Designing a nanobody against an Mth938-like domain-containing protein

The target, an Mth938-like domain-containing protein from Betaproteobacteria, or possibly one domain of it: MKLQLDRPDGLNTFTAYGEGYVSVNGIRHSCNLAVLPERLIPDWTQATFDTLRVEDFAWLASLDAEIILLGTGNRLRFPTPDLMRPLAQAQKGLEVMDLPAACRTYNVLIGEGRKVAAGLLLA

The starting nanobody: QVQLQESGGGLVQAGGSLRLSCAASGSTSSIFFMGWYRQAPGKEREFVAAIYRIGITSYADSVKGRFTISRDNAKNTVYLQMNSLKPEDTAVYYCAVKDLDSPGEKYWGQGTQVTVSS

Here is the predicted structure of the unmutated complex.
């Protein structure tokens, strides 16, 4: 799926997604990817959804963002409350959604000037 | 590149206490995790305790209630207070840090020996 966007001033935005990939600023990525307005972090976790640990969420909570999107791949899945505690402790919003929704929501929030980061699982 | 310097190891009798220190220098601004691992002879390196940038601490079950991790952000230094030491705590203790940019990678110190005699 290609995303139609006005070109932002040097900020990272999703430009496409599909089976096993996302594209940021026209560049395709096939790994678990974390996306912030001014940086990309490939392989932010080696976990699948079912092997996510508290440390993965503590890492997300440490990012320079107020809103954290967790993209759970090709279907929506919810982490247990114990896993999500680091985000609550850091007073950050956590929104859990599938990969297509995470890409679209990220782009909307960037366009609104929000401090957002997306942690994506591709499967 | 980050450099780690451990100190505070030594020989202690069972029931005694030690305090380990690990000072980080170099590229420290993106460190999100500072922690301790240990390796006894013939065993794999195992997690002991960690403190995250956001202030959350984590402990292995075998050390809960006996060990306390803390951090001095101004000095980029993490401390492990080890109380009620047991012979099974004997190991080389390694400081480790993880960086926000490469969260799957650990940067290791050289280790400090802790020996607990019975």
């Amino acid at each position: 799926m290609k995303l139609q966007l006005d070109r932002p001033d040097g900020l990272n935005t999703f430009t496409a997604y599909g089976e096993g990939y996302v594209s940021v600023n026209g560049i395709r990525h096939s790994c678990n990817l974390a996306v912030l307005p001014e940086r990309l972090i490939p392989d932010w976790t080696q976990a699948t959804f079912d092997t996510l640990r508290v440390e993965d969420f503590a890492w997300l909570a440490s990012l320079d963002a107020e809103i954290i999107l967790l993209g759970t791949g090709n279907r929506l899945r919810f982490p247990t409350p114990d896993l999500m505690r680091p985000l609550a402790q850091a007073q950050k919003g956590l929104e859990v959604m599938d990969l297509p929704a995470a890409c679209r929501t990220y782009n909307v929030l960037i366009g609104e000037g929000r401090k957002v980061a997306a942690g994506l699982l591709l499967a | 590149q980050v450099q780690l310097q451990e100190s505070g190891g030594g020989l202690v009798q069972a029931g005694g206490s030690l305090r380990l220190s690990c000072a980080a220098s170099g590229s420290t601004s993106s460190i999100f995790f500072m922690g301790w691992y240990r390796q006894a002879p013939g065993k794999e390196r195992e997690f002991v305790a960690a403190i995250y940038r956001i202030g959350i601490t984590s402990y292995a079950d075998s050390v809960k209630g006996r060990f306390t991790i803390s951090r001095d952000n101004a000095k980029n230094t993490v401390y492990l207070q080890m109380n009620s030491l047991k012979p099974e705590d004997t190991a080389v203790y390694y400081c480790a840090v993880k960086d926000l940019d490469s969260p799957g990678e650990k940067y290791w110190g050289q280790g400090t020996q802790v020996t607990v005699s019975s």

The site spans helical stretches of the target around Glu55 to Ser62 and Pro86 to Gln89, with Arg39 and Ile41 in a strand and Trp44 in a loop. The nanobody meets it with all three binding loops: Phe32 in CDR1, Tyr52, Ile54 and Ile56 in CDR2, and Lys98, Leu100, Asp101 and Pro103 in CDR3. Numbering is sequential along each chain and follows no antibody scheme.

All structures and binding outcomes here are computed predictions, not measurements. Every substitution is in the nanobody, and each step is compared with the baseline, the best design so far.

1. Does Ile54Leu impair binding to the target? Yes, predicted binding is badly impaired. Ile54 in CDR2 rests against the target's Ala61, Ser62 and Pro86, whereas the leucine variant cannot be placed with confidence. The two side chains match in size but branch differently, which suggests that shape matters here as well as hydrophobicity. Ile54 stays.

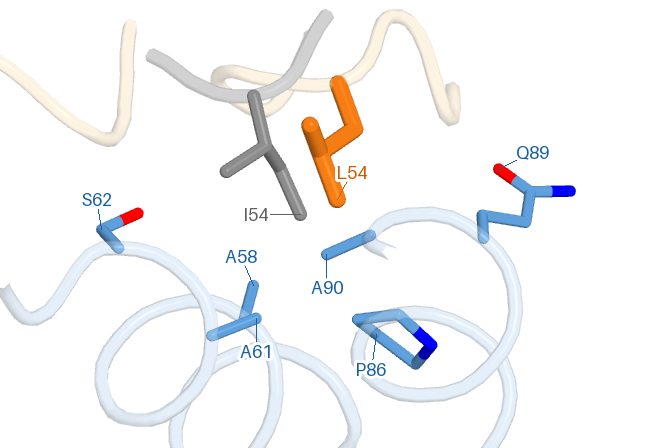
Ile54Leu, with the old side chain gray, the new one orange and target residues, including Ala61, Ser62 and Pro86, blue. The close-ups each come from a single predicted structure, whose polar contacts are dashed; the discussion ignores those that don't recur across predictions.

2. If I introduce Ile54Met, does binding go down? Yes, it is predicted to drop sharply. No reliable arrangement replaces the isoleucine's packing on the target's Ala61, Ser62 and Pro86. Methionine is longer and more flexible, and it may fit poorly with the surrounding loops as they stand. The baseline is unchanged.

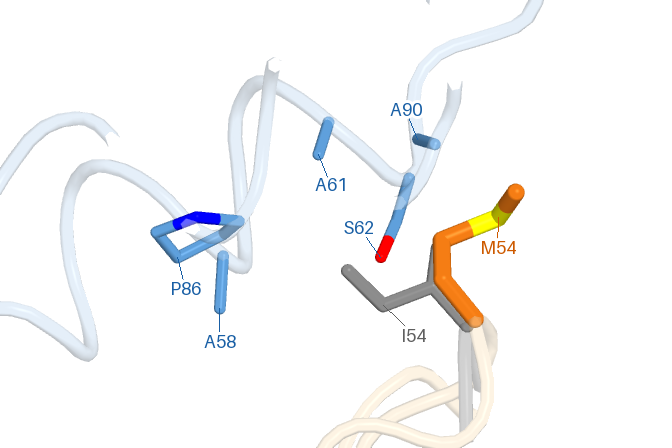
Ile54Met beside target residues Ala58, Ala61, Ser62 and Pro86.

3. Following Phe32Met and Asp101Gln, how does the nanobody compare with the baseline? It is expected to bind far worse. Phe32 lies against the target's Trp59, and Asp101 forms a salt bridge with the target's Arg39. The variant gives up both an aromatic ring and a negative charge, and its binding mode becomes uncertain. Either loss could be responsible, and neither substitution is kept.

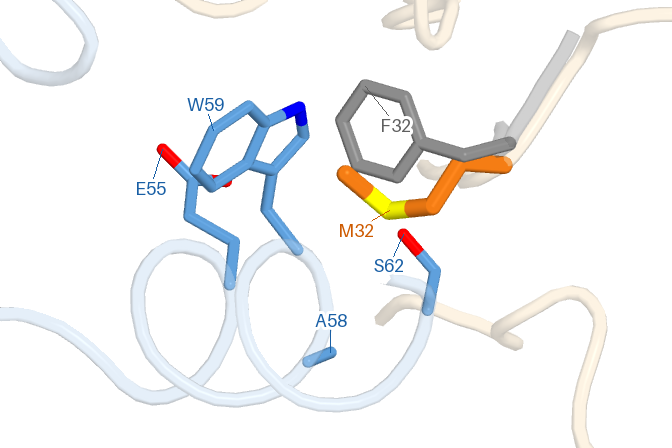
Phe32Met with target residues Glu55, Ala58, Trp59 and Ser62.

4. Is there any binding penalty from Phe33Asn? Yes, a large predicted one. Phe33 in CDR1 only grazes the target's Glu55, yet with the smaller, polar asparagine no convincing complex emerges. So faint a contact does not explain the loss, and the substitution is discarded.

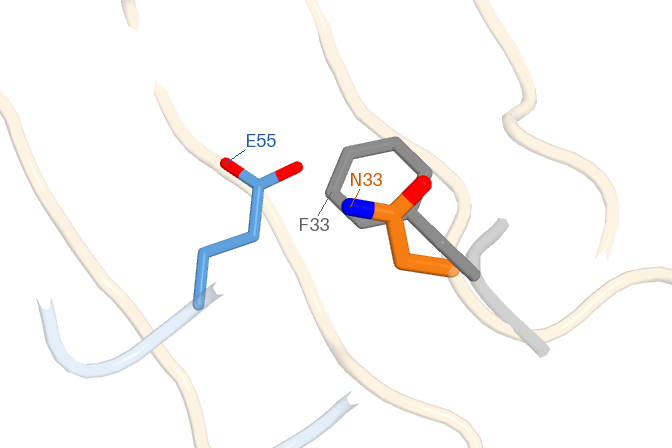
Phe33Asn next to the target's Glu55.

5. If only variants that improve binding are worth keeping, does Leu100Tyr qualify? It doesn't; computed binding falls steeply. Leu100 in CDR3 nestles against the target's Trp59 and Ser62 and makes a backbone hydrogen bond to that tryptophan. The tyrosine variant has no dependable placement, perhaps because a broad, rigid ring cannot fit where leucine does.

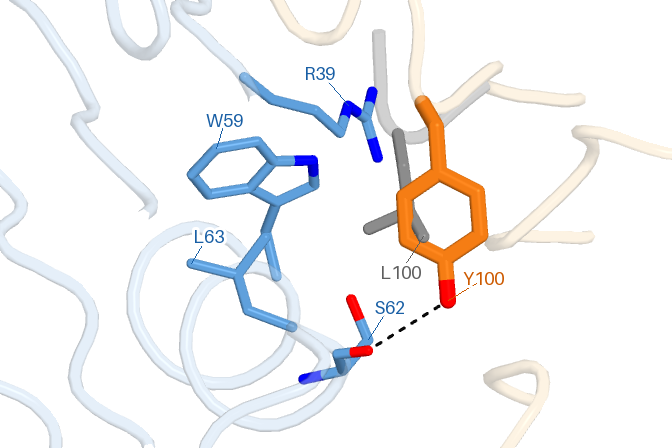
Leu100Tyr among target residues Arg39, Trp59, Ser62 and Leu63.

6. What does Phe32Gly do to affinity for the target? It greatly reduces the predicted affinity. Glycine removes the whole side chain that covers the target's Trp59, and the nanobody's position becomes unclear. Lost aromatic packing is a likely cause, although a floppier CDR1 could contribute. Phe32 is retained.

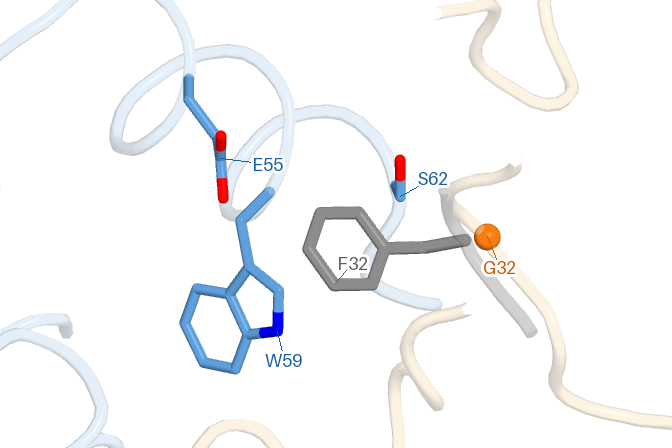
Phe32Gly laid onto the earlier design's pose, with target residues Glu55, Trp59 and Ser62.

7. Do Phe32Tyr and Ile54Asp together impair binding? Yes, modelled binding is severely impaired. One adds a hydroxyl to the ring touching the target's Trp59, and the other brings a charge to the largely nonpolar target patch of Ala61, Ser62 and Pro86. No trustworthy complex results. Burying aspartate without a partner is generally costly, but the two effects cannot be separated here. Both substitutions are dropped.

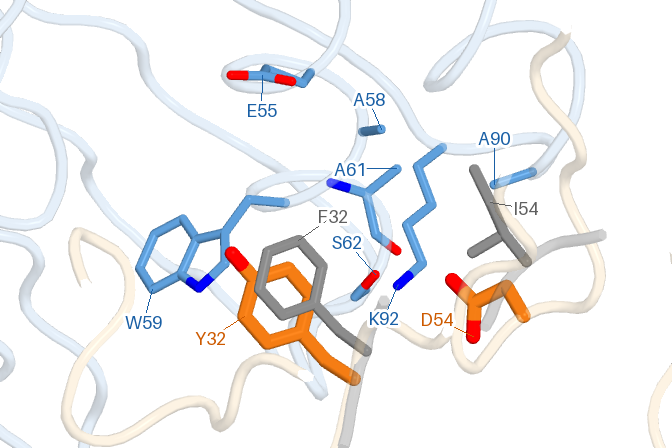
Ile54Asp and Phe32Tyr near target residues Glu55, Trp59, Ala61 and Ser62.

8. So if I introduce Phe32Leu and Leu100Met, does binding go down? Yes, it drops a long way in the prediction. Both original residues press on the target's Trp59, and neither replacement can be assigned firm contacts. Since both remain hydrophobic, greasiness alone seems insufficient around this tryptophan, though either substitution could be at fault. The baseline stands.

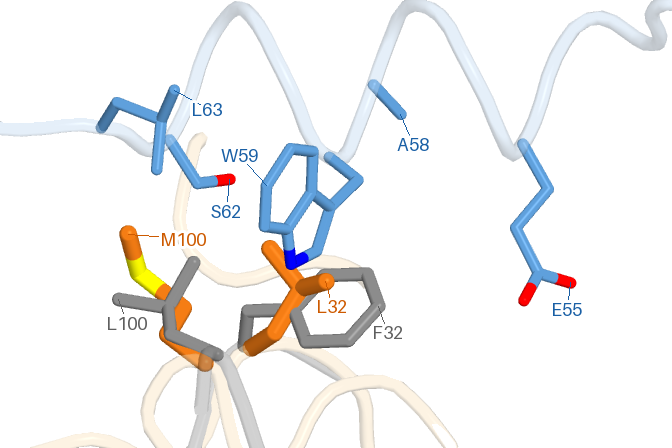
Leu100Met and Phe32Leu overlaid on the earlier design's pose, with target residues Glu55, Trp59 and Ser62.

9. After Phe32Ser and Pro103Met, how does binding compare with the baseline? It is predicted to be much weaker. Pro103 in CDR3 tucks against the target's Ile41, Trp44 and Trp59, sharing the last with Phe32. With a small polar residue and a flexible chain replacing these two rings, the variant finds no clear seat. Both may disturb packing on the target's Trp59, and neither is carried forward.

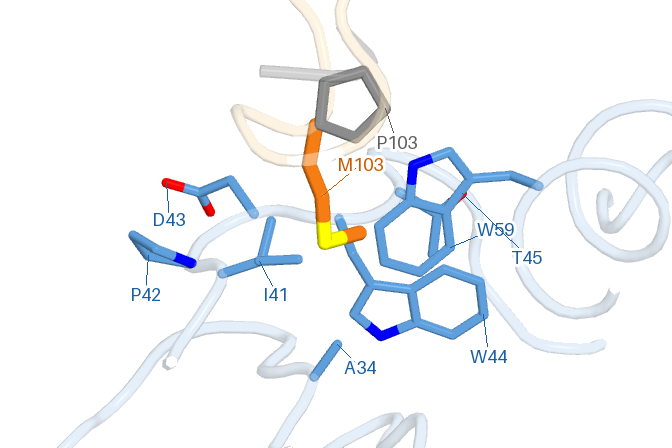
Pro103Met laid onto the earlier design's pose, near target residues Ile41, Trp44 and Trp59.

10. Any binding penalty from Asp101Phe with Pro103Phe? Yes, the computed penalty is heavy. The pair removes the charge that meets the target's Arg39 and puts a bulky ring where proline fits against the target's tryptophans. The resulting complex is too uncertain to read. Lost charge pairing, crowding or an altered CDR3 shape could each account for it, and the pair is set aside.

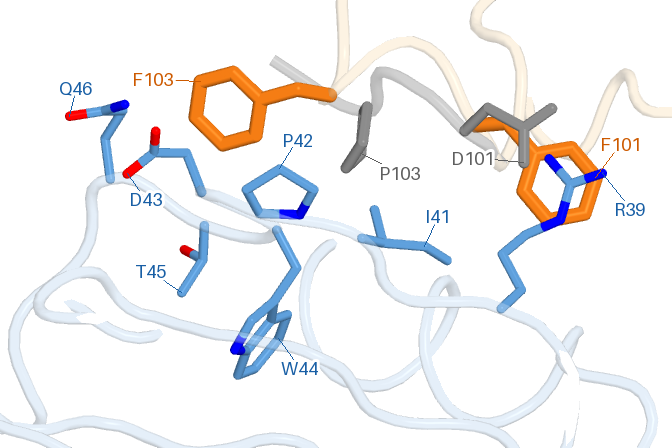
Pro103Phe and Asp101Phe with target residues including Arg39, Ile41 and Trp44.

11. With a budget only for variants that improve binding, does Phe33Arg qualify? It qualifies; predicted binding goes up. Where phenylalanine merely brushes the target's Glu55, arginine lies against it and forms a salt bridge. That glutamate already engages the nanobody's Tyr52 and Lys98, and a long, positively charged side chain plausibly adds a partner that neither phenylalanine nor the short, neutral asparagine can match. Arg33 enters the baseline.

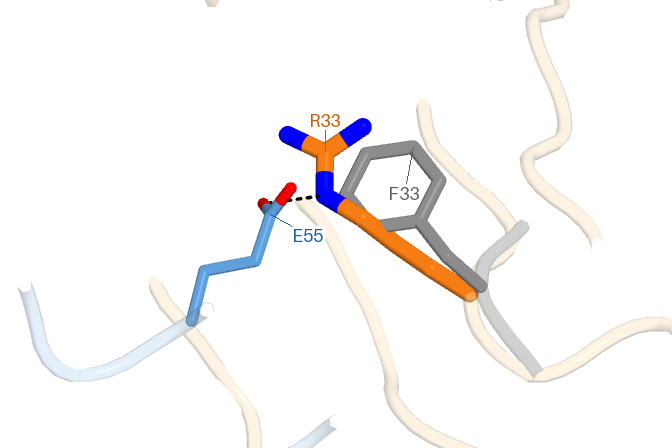
Phe33Arg next to the target's Glu55.

12. What do Phe32Val and Leu100Pro do to affinity? They are expected to reduce it greatly. In the new baseline, Phe32 touches the target's Glu55 as well as Trp59, and Leu100 keeps its packing and backbone hydrogen bond. The variant yields no credible binding mode. Valine may have too little reach, or proline may distort the CDR3 backbone. Neither is adopted.

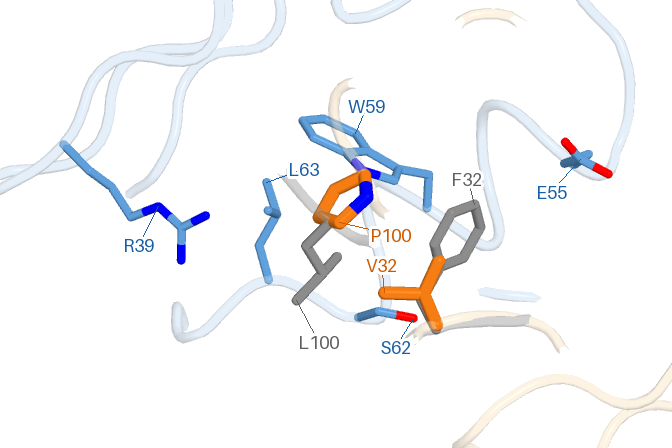
Leu100Pro and Phe32Val overlaid on the earlier design's pose, with target residues Glu55, Trp59 and Ser62.

13. Do Arg53Gly and Ile54Met impair binding? No, they improve predicted binding. Arg53 only skims the target's Ser62, and Gly53 makes no lasting contact. Ile54 sits on the target's Ala58, Ala61 and Pro86 in this baseline, while Met54 leaves Ala61 and extends to Gln89 and Ala90, a surface suited to a long nonpolar chain. The same methionine fares badly in step 2, so context seems decisive. Glycine may let CDR2 adjust, or Arg33 may steady the complex. Neither substitution can take sole credit, and both join the baseline.

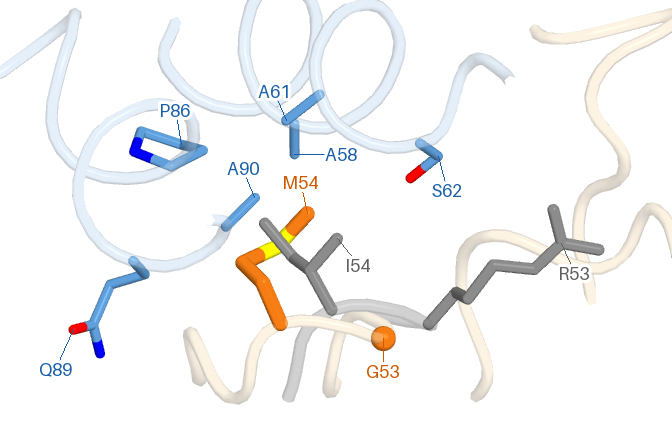
Ile54Met and Arg53Gly beside target residues Ala58, Pro86, Gln89 and Ala90.

14. If I introduce Asp101Glu, does binding go down? No, it is predicted to go up. Both side chains form a salt bridge with the target's Arg39, so the contacts alone do not explain the gain. Glutamate's extra methylene may let the charges meet with less strain. Glu101 is carried forward.

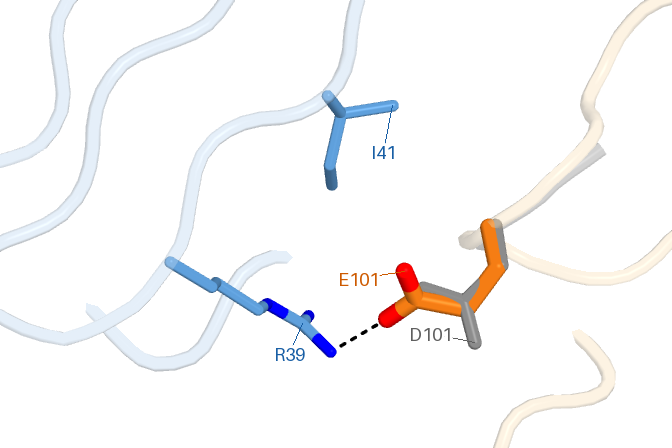
Asp101Glu with the target's Arg39 and Ile41.

15. Following Pro103Arg, how does the nanobody compare with the baseline? Its modelled binding is far worse. Pro103 now rests on the target's Trp44 and Trp59, and the arginine variant cannot be docked reliably. A compact ring that also restrains CDR3 probably suits this aromatic surface better than a long, charged chain does. Proline stays.

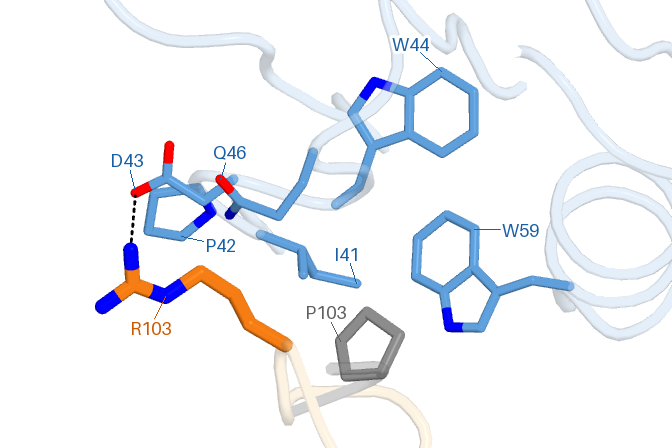
Pro103Arg among target residues Ile41, Asp43, Trp44 and Trp59.

16. Any binding penalty from Phe32Leu by itself? Yes, a large penalty is predicted. The ring's contacts with the target's Glu55 and Trp59 give way to an ill-defined interface. Unlike step 8, this isolates the leucine, and it suggests that the position needs phenylalanine's broad, flat face. The baseline keeps Phe32.

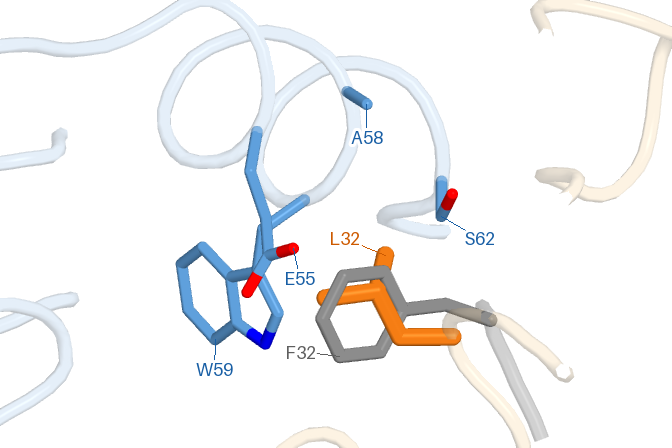
Phe32Leu laid onto the earlier design's pose, with target residues Glu55, Ala58 and Trp59.

17. If a variant must improve binding to be kept, does Leu100Phe qualify? It doesn't; expected binding goes far down. Leucine's packing on the target's Trp59 and Ser62 and its backbone hydrogen bond have no reliable counterpart in the variant. Taken with tyrosine in step 5, this points to the ring's bulk or shape as the problem, with or without a hydroxyl.

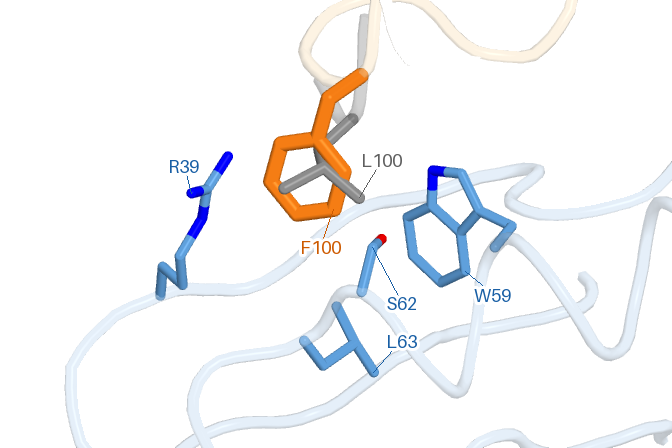
Leu100Phe among target residues Arg39, Trp59, Ser62 and Leu63.

18. What do Ser30Asp and Pro103Arg do to affinity for the target? They sharply reduce the computed affinity. Ser30 in CDR1 has no consistent contact, Pro103 lies on the target's Trp44 and Trp59, and the variant's placement is unresolved. Pro103Arg alone is enough for a large loss in step 15, so little can be said of Ser30Asp except that it provides no rescue. Neither is kept.

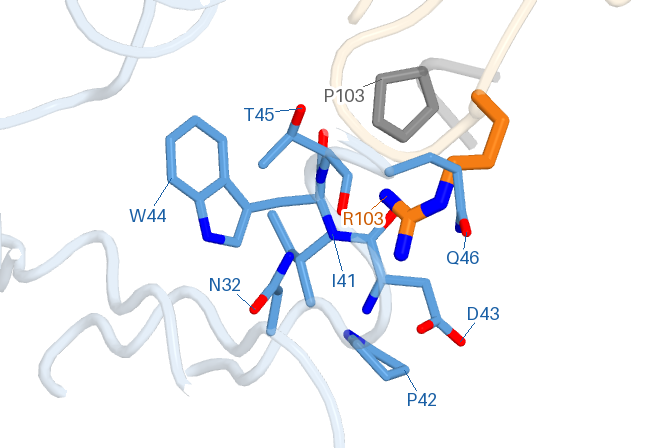
Pro103Arg overlaid on the earlier design's pose, near target residues Ile41, Asp43 and Trp44.

The best design overall comes from step 14 and carries Phe33Arg, Arg53Gly, Ile54Met and Asp101Glu. It is predicted to bind far better than the starting nanobody, and its interface is modelled with confidence.

Its sequence is: QVQLQESGGGLVQAGGSLRLSCAASGSTSSIFRMGWYRQAPGKEREFVAAIYGMGITSYADSVKGRFTISRDNAKNTVYLQMNSLKPEDTAVYYCAVKDLESPGEKYWGQGTQVTVSS

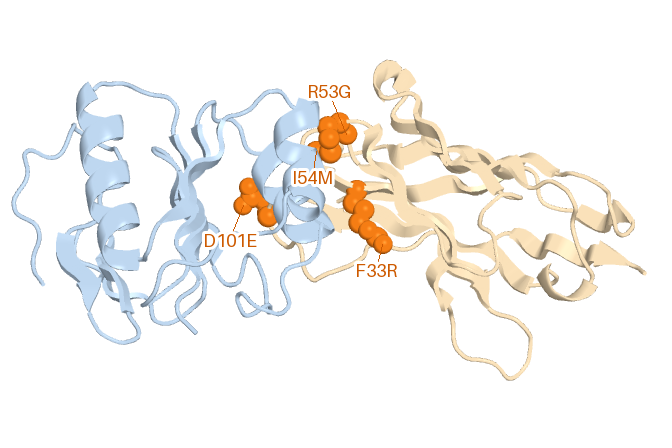
The whole final complex, with the target pale blue, the nanobody pale orange and the side chains that differ from the start as orange spheres.

What, then, does this target want from a binder? The predictions favor closely fitted nonpolar side chains around the target's Trp59: phenylalanine at nanobody position 32, leucine at 100 with its backbone hydrogen bond, and proline at 103, which also covers the target's Trp44. Beside that core, they favor complementary charges. The target's Glu55 takes salt bridges from the nanobody's Arg33 and Lys98 and a hydrogen bond from Tyr52, while the target's Arg39 pairs with an acid at 101, preferably glutamate.

In CDR2, the predictions favor hydrophobic side chains at 54 and 56 against the target's Pro86 and Gln89. Met54 is favored in the company of Gly53 and Arg33, but not alone in the starting design. The roles of Tyr52, Ile56 and Lys98 rest on modelled contacts only, since none is varied.

The predictions argue against shrinking Phe32 or placing asparagine at 33, an aromatic ring at 100 or arginine at 103, and against leucine at 54 in the starting design. Aspartate at 54 and loss of the acid at 101 also look risky, though they appear only in paired substitutions. Overall, they favor preserving the packing on the target's tryptophans and refining the charge pairs and CDR2 around it.